Interviewer: The target is magnesium chelatase, with this sequence: MENLQRDNIKNIMENLKRELKKVIVEQDELIEYSLISLLSGGHVLIEGVPGLAKTLMIKTLSKALDLDFKRIQFTPDLMPADVTGIKVFNMQTREFELKKGPVFTNFLLADEINRTPPKTQAGLLEAMAENTVSIDGELLELPSPYMVFATQNPLEYEGTYPLPEALVDRFLMKILIDYPSKNAETEIIKRYNSGFSSIDLDKCDIKVVCTANDILSLRESVQNVKVEEALMEYMVSIVSETRNNPLIDIGSSPRGTIALLQCSKACAAYEGRDFVIPEDIKKMAIPTLRHRIILKPELELEGVKADEVLKDILSKLKVPR

The starting design is a 63-residue minibinder: MRRRLTPLARRAYRLYKRLERKVIARGGDLRAFKYEMRYRMARYGQREMDRLIRELDELLAAM

How does it sit?

Designer: All structures and binding effects here are predicted, not measured. Residues numbered above 63 are the target's, and the others we discuss are the binder's. The binder's second helix lies across target residues Y157, P162, E165, I250 and I294, with salt bridges from R31 to E165 and K34 to D249. The first helix meets target P297, E298 and L301.

Interviewer: What happens with R43D, Q46F and R47T?

Designer: Computed binding goes down. R43 hydrogen-bonds to the backbone of target Y157, and loop residue Q46 to that of L301 and E302. D43 only grazes P154 and L155, while F46, whose ring cannot form those bonds, finds no lasting partner. Position 47 stays uninvolved, so the lost bonds are the likely cost.

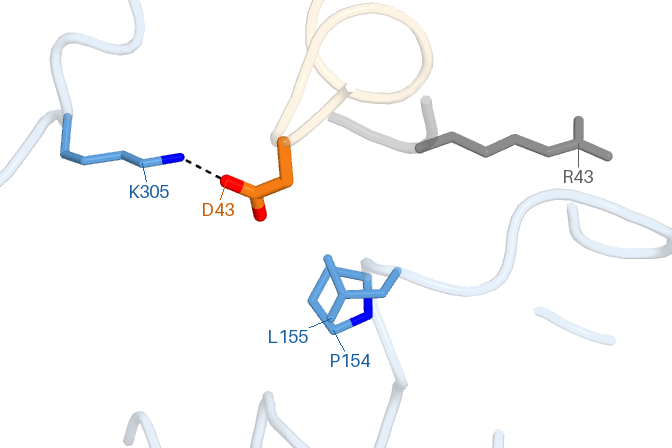
R43D near target P154, L155 and K305, with the old binder laid onto the new pose, the old side chain gray, the new orange and target residues blue. Dashes in these pictures mark polar contacts in a single prediction; the text counts only contacts that most of the models share.

Interviewer: And R2K, Y35F and Y39I?

Designer: This mutant is a poorer predicted binder. On the second helix, Y35 hydrogen-bonds to target E165 and Y39 to T160. Both replacements lack the hydroxyl and lose the bond, and I39 keeps P162 but leaves T160 and Y161. That probably matters more than position 2 losing its faint touch on E302.

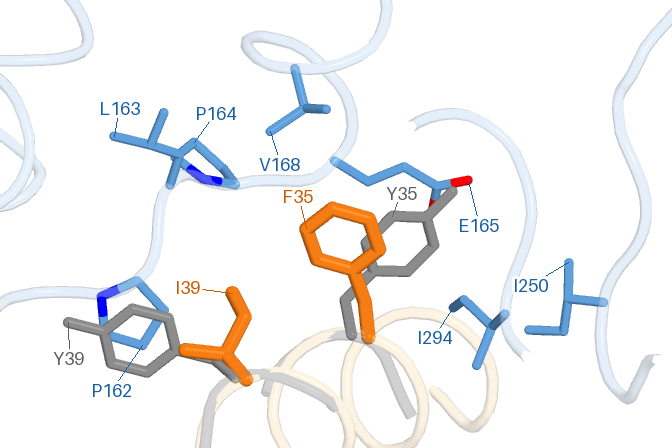
Y35F and Y39I with target P162, E165, I250 and I294.

Interviewer: What about R2K and Y35F with Y16Q?

Designer: Computed binding falls sharply, and the binder can no longer be placed reliably. Y16, on the first helix, normally rests against target P297. The other replacements also appear in the previous, milder loss, which suggests that this ring matters.

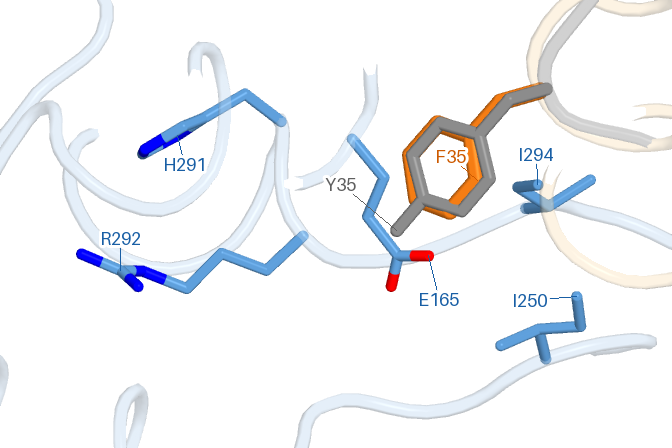
Y35F with target E165, I250 and I294.

Interviewer: How do R38A, Y39W and E48L fare?

Designer: Computed binding is about level. A38 loses arginine's hydrogen bond to the target's I293 backbone but still touches I294. W39 covers T160, Y161 and P162 without tyrosine's hydrogen bond, and loop residue L48 settles against Y157. Binder E20 also no longer sits near the like-charged D249. Gains and losses may cancel, and the starting design remains the baseline.

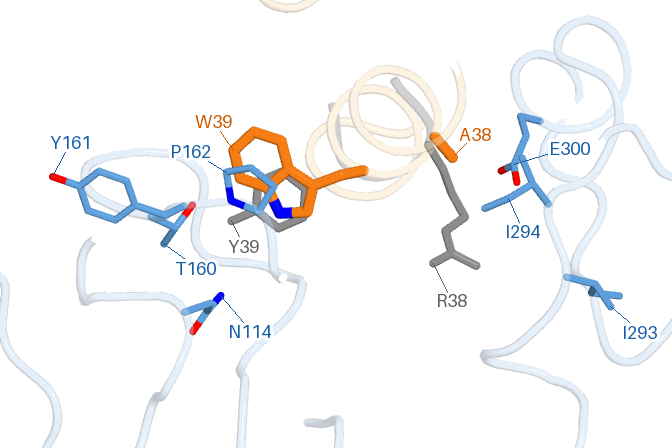
Y39W and R38A with target T160, Y161, P162, I293 and I294.

Interviewer: And Q46S, R47Y and E48Y, in the loop after the second helix?

Designer: They make a poorer predicted binder. Serine seems too short to reach the backbone of target L301 and E302 as Q46 does, and neither tyrosine finds a stable contact to compensate.

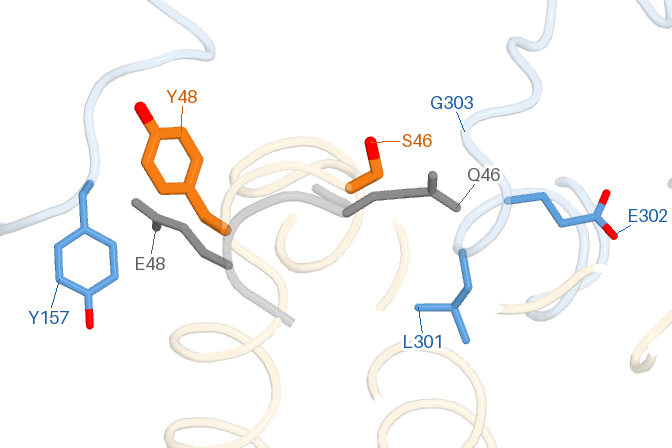
Q46S and E48Y with target Y157, L301, E302 and G303.

Interviewer: What do Y35W, Y39W and L52F do?

Designer: Computed binding hardly moves. W35 keeps the hydrogen bond to target E165, since its ring nitrogen is also a donor, and trades I250 for V168. W39 covers tyrosine's patch without bonding to T160, and F52, on the third helix, leans on L301. Meanwhile, binder R38 shifts its backbone bond from I293 to R290 and nears the positive K174, which may offset any gain.

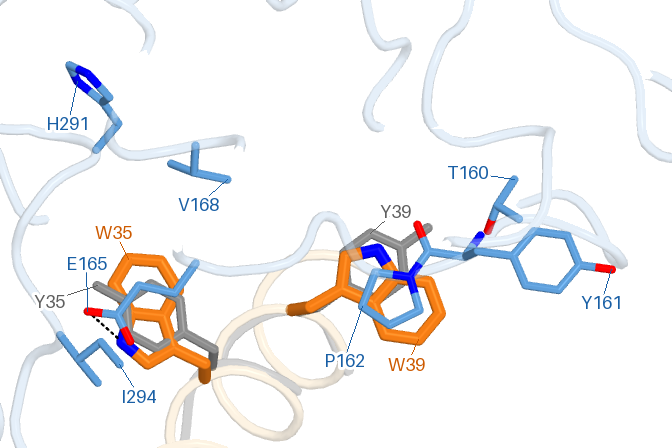
Y35W and Y39W with target Y161, P162, E165, V168 and I294.

Interviewer: And Y35W and Y39W with R43K?

Designer: Computed binding goes up, and this mutant becomes the baseline. W35 again bonds to target E165 and touches V168 and I294, while W39 lies against Y161 and P162. K43 stays on Y157 but loses arginine's backbone bond. The larger rings plausibly suit these nonpolar surfaces, yet they bring no gain alongside L52F, so the credit belongs to the combination.

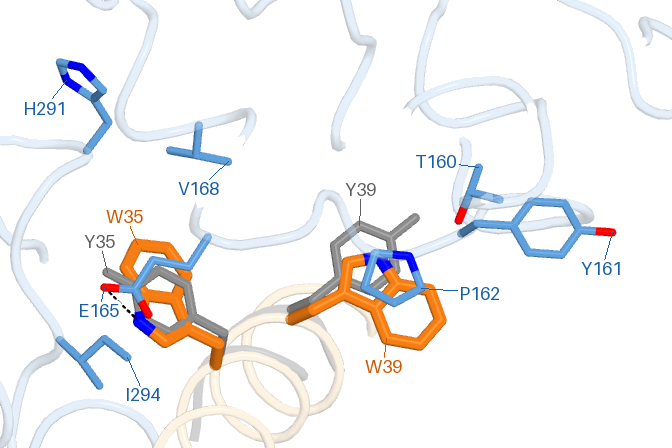
Y35W and Y39W with target T160, Y161, P162, E165 and V168.

Interviewer: From there, what about L5R, Y13I and M49W?

Designer: The result is a poorer predicted binder. L5 in the opening loop, Y13 on the first helix and M49 on the third all touch target L301. I13 and W49 still do, but R5 and the unchanged A12 leave it, and I13 loses P297. New salt bridges, including R5 to E302, apparently cannot repay the lost nonpolar contact.

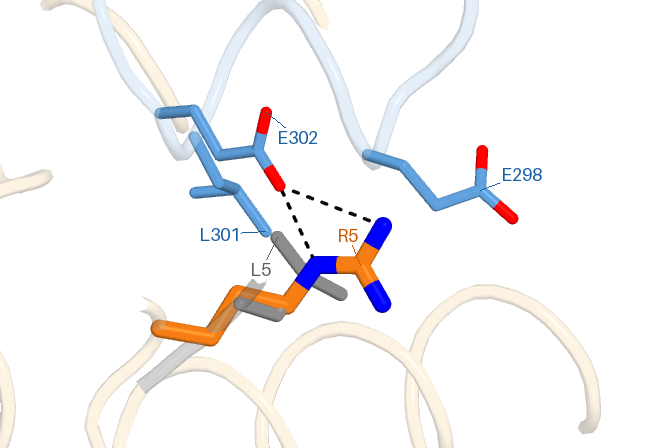
L5R with target E298, L301 and E302.

Interviewer: How about A9I, Y13H and W35M?

Designer: Computed binding drops. On the first helix, I9 gains contact with target L301 and E302, while H13 gives up L301 and hydrogen-bonds to E298. M35 loses both V168 and the bond to E165. Losing either large ring could be responsible.

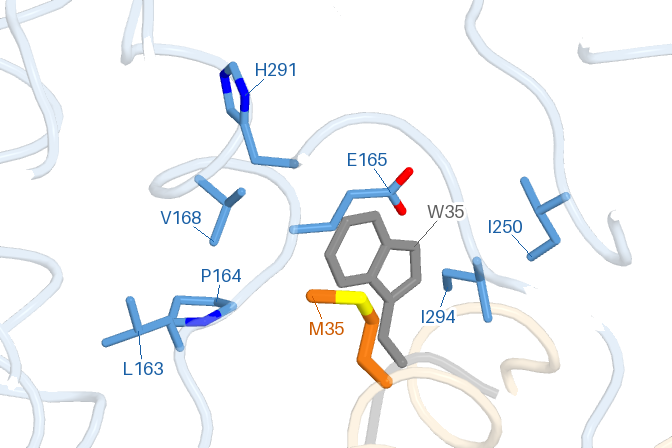
W35M with target E165, V168 and I294.

Interviewer: What comes of R38H, E48R and I53V?

Designer: This is a better predicted binder, and all three replacements enter the baseline. R38 sits near target K174, positive against positive. The shorter, mostly neutral histidine avoids that, keeps I294 and hydrogen-bonds to E300. Binder Q46 also shifts from E302 to G303. Positions 48 and 53 have no lasting target contact before or after, so H38 is the likeliest contributor, though no mutant isolates it.

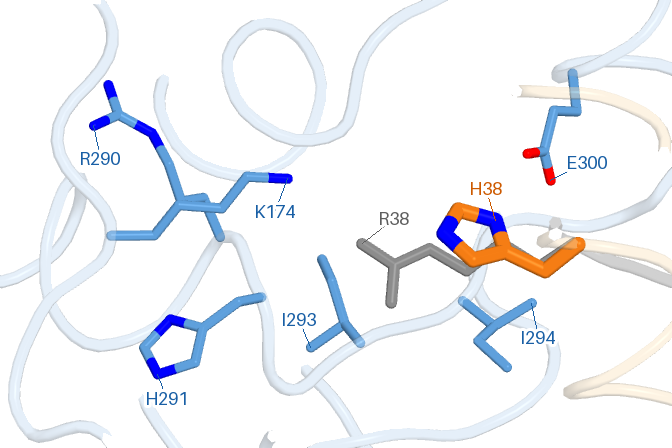
R38H with target K174, I294 and E300.

Interviewer: And R21A, M41F and L56M?

Designer: Computed binding is essentially unchanged, so the baseline stays. F41, on the second helix, covers target P297, E300 and L301 just as methionine does, suggesting either hydrophobic side chain fits. Positions 21 and 56 remain outside the interface.

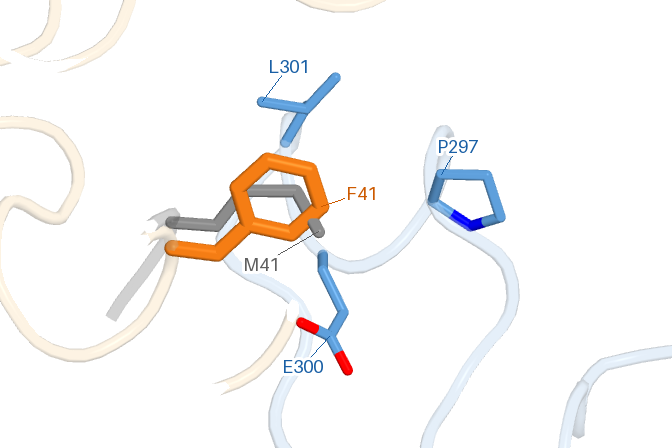
M41F with target P297, E300 and L301.

Interviewer: What about R3K, A12D and K34R?

Designer: That mutant is a far poorer predicted binder, with no dependable placement on the target. In the baseline, R3 bonds to the backbone of target E302, A12 sits against L301, and K34 pairs with D249. A charged aspartate pressed against leucine is the natural suspect, but there are no new contacts to confirm it.

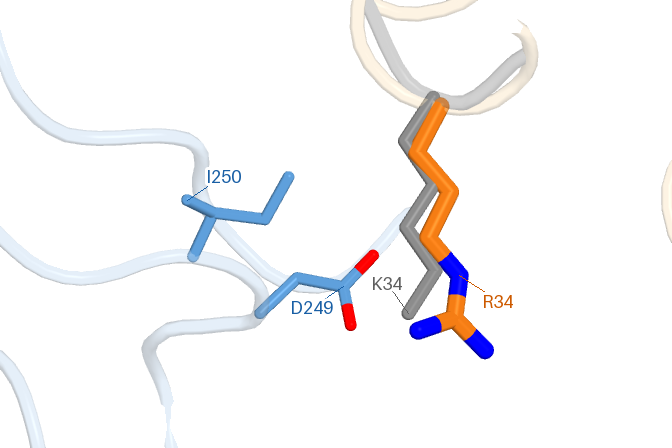
K34R with target D249 and I250.

Interviewer: How do M1S, Y13F and R51Y compare?

Designer: Computed binding holds about steady, and none is kept. F13 retains target P297, E298 and L301, so the ring seems to matter more than the hydroxyl. On the third helix, position 51 exchanges a salt bridge with E158 for contact with Y157. Position 1 stays free.

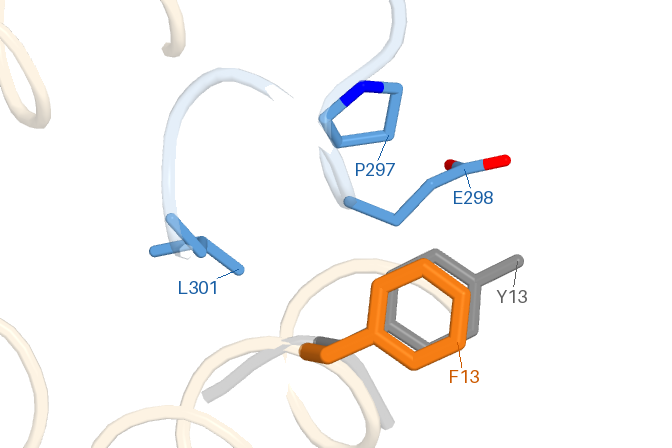
Y13F with target P297, E298 and L301.

Interviewer: And A9F, R31K and R47H?

Designer: Computed binding declines. K31 preserves the salt bridge to target E165, H47 gains a hydrogen bond to Y157, and F9 reaches E298, L301 and E302. However, binder L5 loses L301 and E302, perhaps displaced by the bulky F9, and W35 loses its bond to E165. The new contacts seem to come at the expense of existing ones.

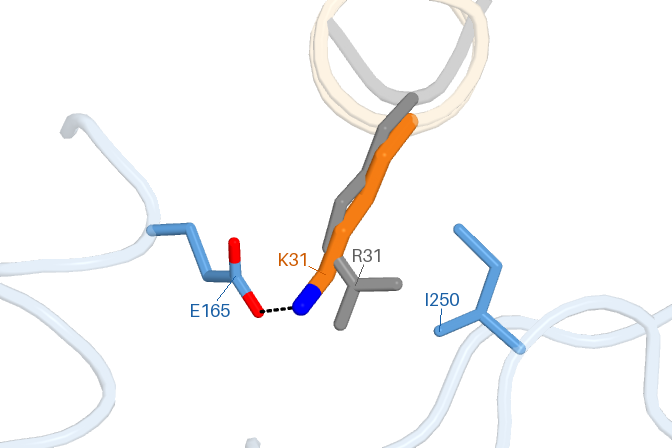
R31K with target E165 and I250.

Interviewer: What follows from L5R, H38N and K43V?

Designer: They give a poorer predicted binder. R5 again trades target L301 for a salt bridge with E302. N38 keeps I294 but loses E300, and W35 no longer bonds to E165. Closer contact between V43 and Y157, and new contacts from binder M1 and R3, appear insufficient to compensate.

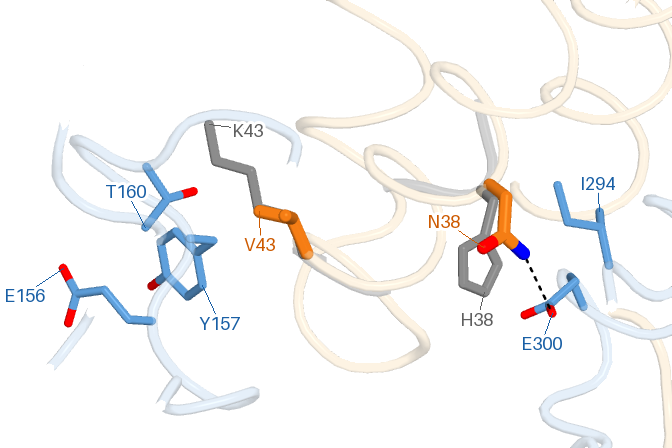
K43V and H38N with target Y157, I294 and E300.

Interviewer: What about A12Y, K34R and K43E?

Designer: Computed binding goes down steeply. R34 keeps the salt bridge to target D249, and Y12 still touches L301, but binder M41 loses P297 and E300, and W35's bond moves from E165 to the L163 backbone. A tyrosine in alanine's space may shift the helices. E43 gains a bond to T160, though it brings negative charge to an acidic target loop.

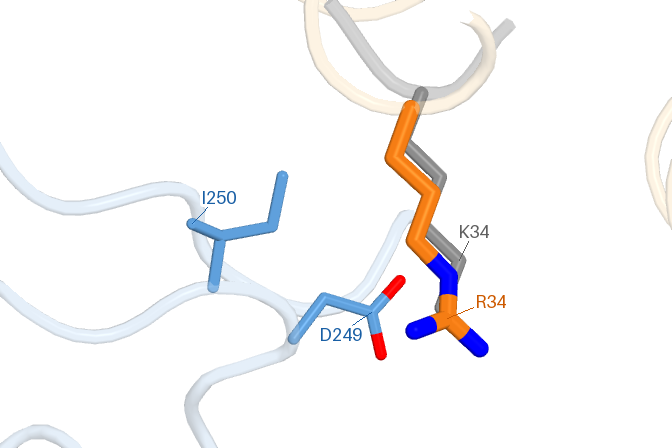
K34R beside target D249 and I250.

Interviewer: And Y16A, R31Y and Y44N?

Designer: This mutant is a much poorer predicted binder. A16 no longer reaches target P297. Y31 hydrogen-bonds to E165 but cannot form arginine's salt bridge, and W35 again switches its bond from E165 to the L163 backbone. N44 loses only a glancing contact with E156, so positions 16 and 31 are the likelier causes.

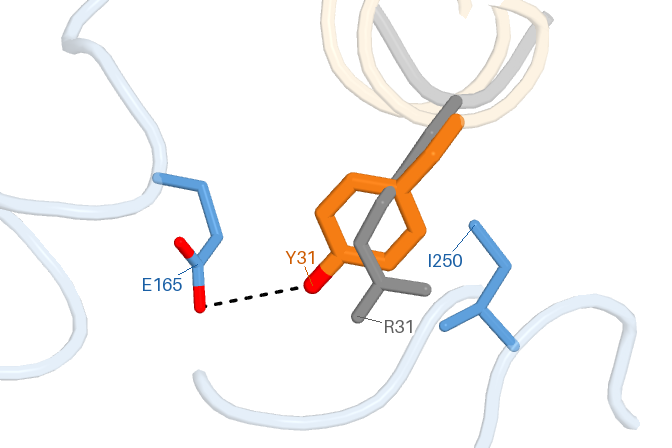
R31Y with target E165 and I250.

Interviewer: Which design is best overall?

Designer: The one carrying Y35W, R38H, Y39W, R43K, E48R and I53V. It is a far better predicted binder than the start, with a confidently modelled interface.

Its sequence is: MRRRLTPLARRAYRLYKRLERKVIARGGDLRAFKWEMHWRMAKYGQRRMDRLVRELDELLAAM

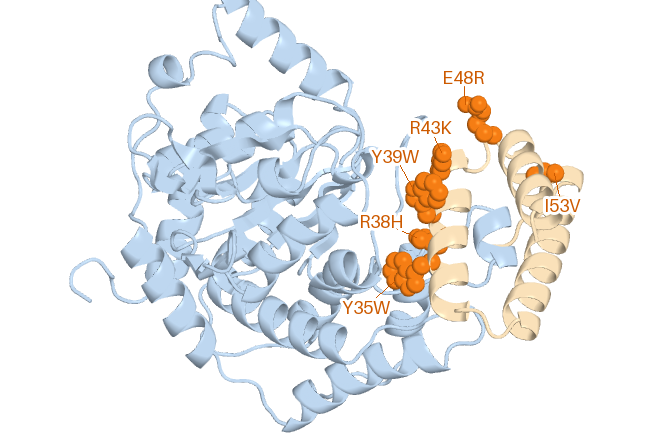
The final complex, with the target pale blue, the binder pale orange and side chains that differ from the start as orange spheres.

Interviewer: So what does this target want from a binder?

Designer: The replacements come in groups, so individual preferences are inferences. On the second helix, the predictions favor positive residues at 31 and 34, facing target E165 and D249. They favor a large ring at 35 that can donate a hydrogen bond to E165, a broad aromatic at 39 over Y161 and P162, and histidine at 38, reaching E300 without repelling K174.

Around target P297 and L301, they favor nonpolar cover: leucine at 5, small residues at 9 and 12, tyrosine or phenylalanine at 13, tyrosine at 16, methionine or phenylalanine at 41, and methionine at 49. Glutamine at 46 adds a bond to the target's backbone.

They argue against charge or bulk at 12, removing the ring at 16, losing the hydrogen bonds from 35 and 46, and giving up contact with L301 to gain a salt bridge.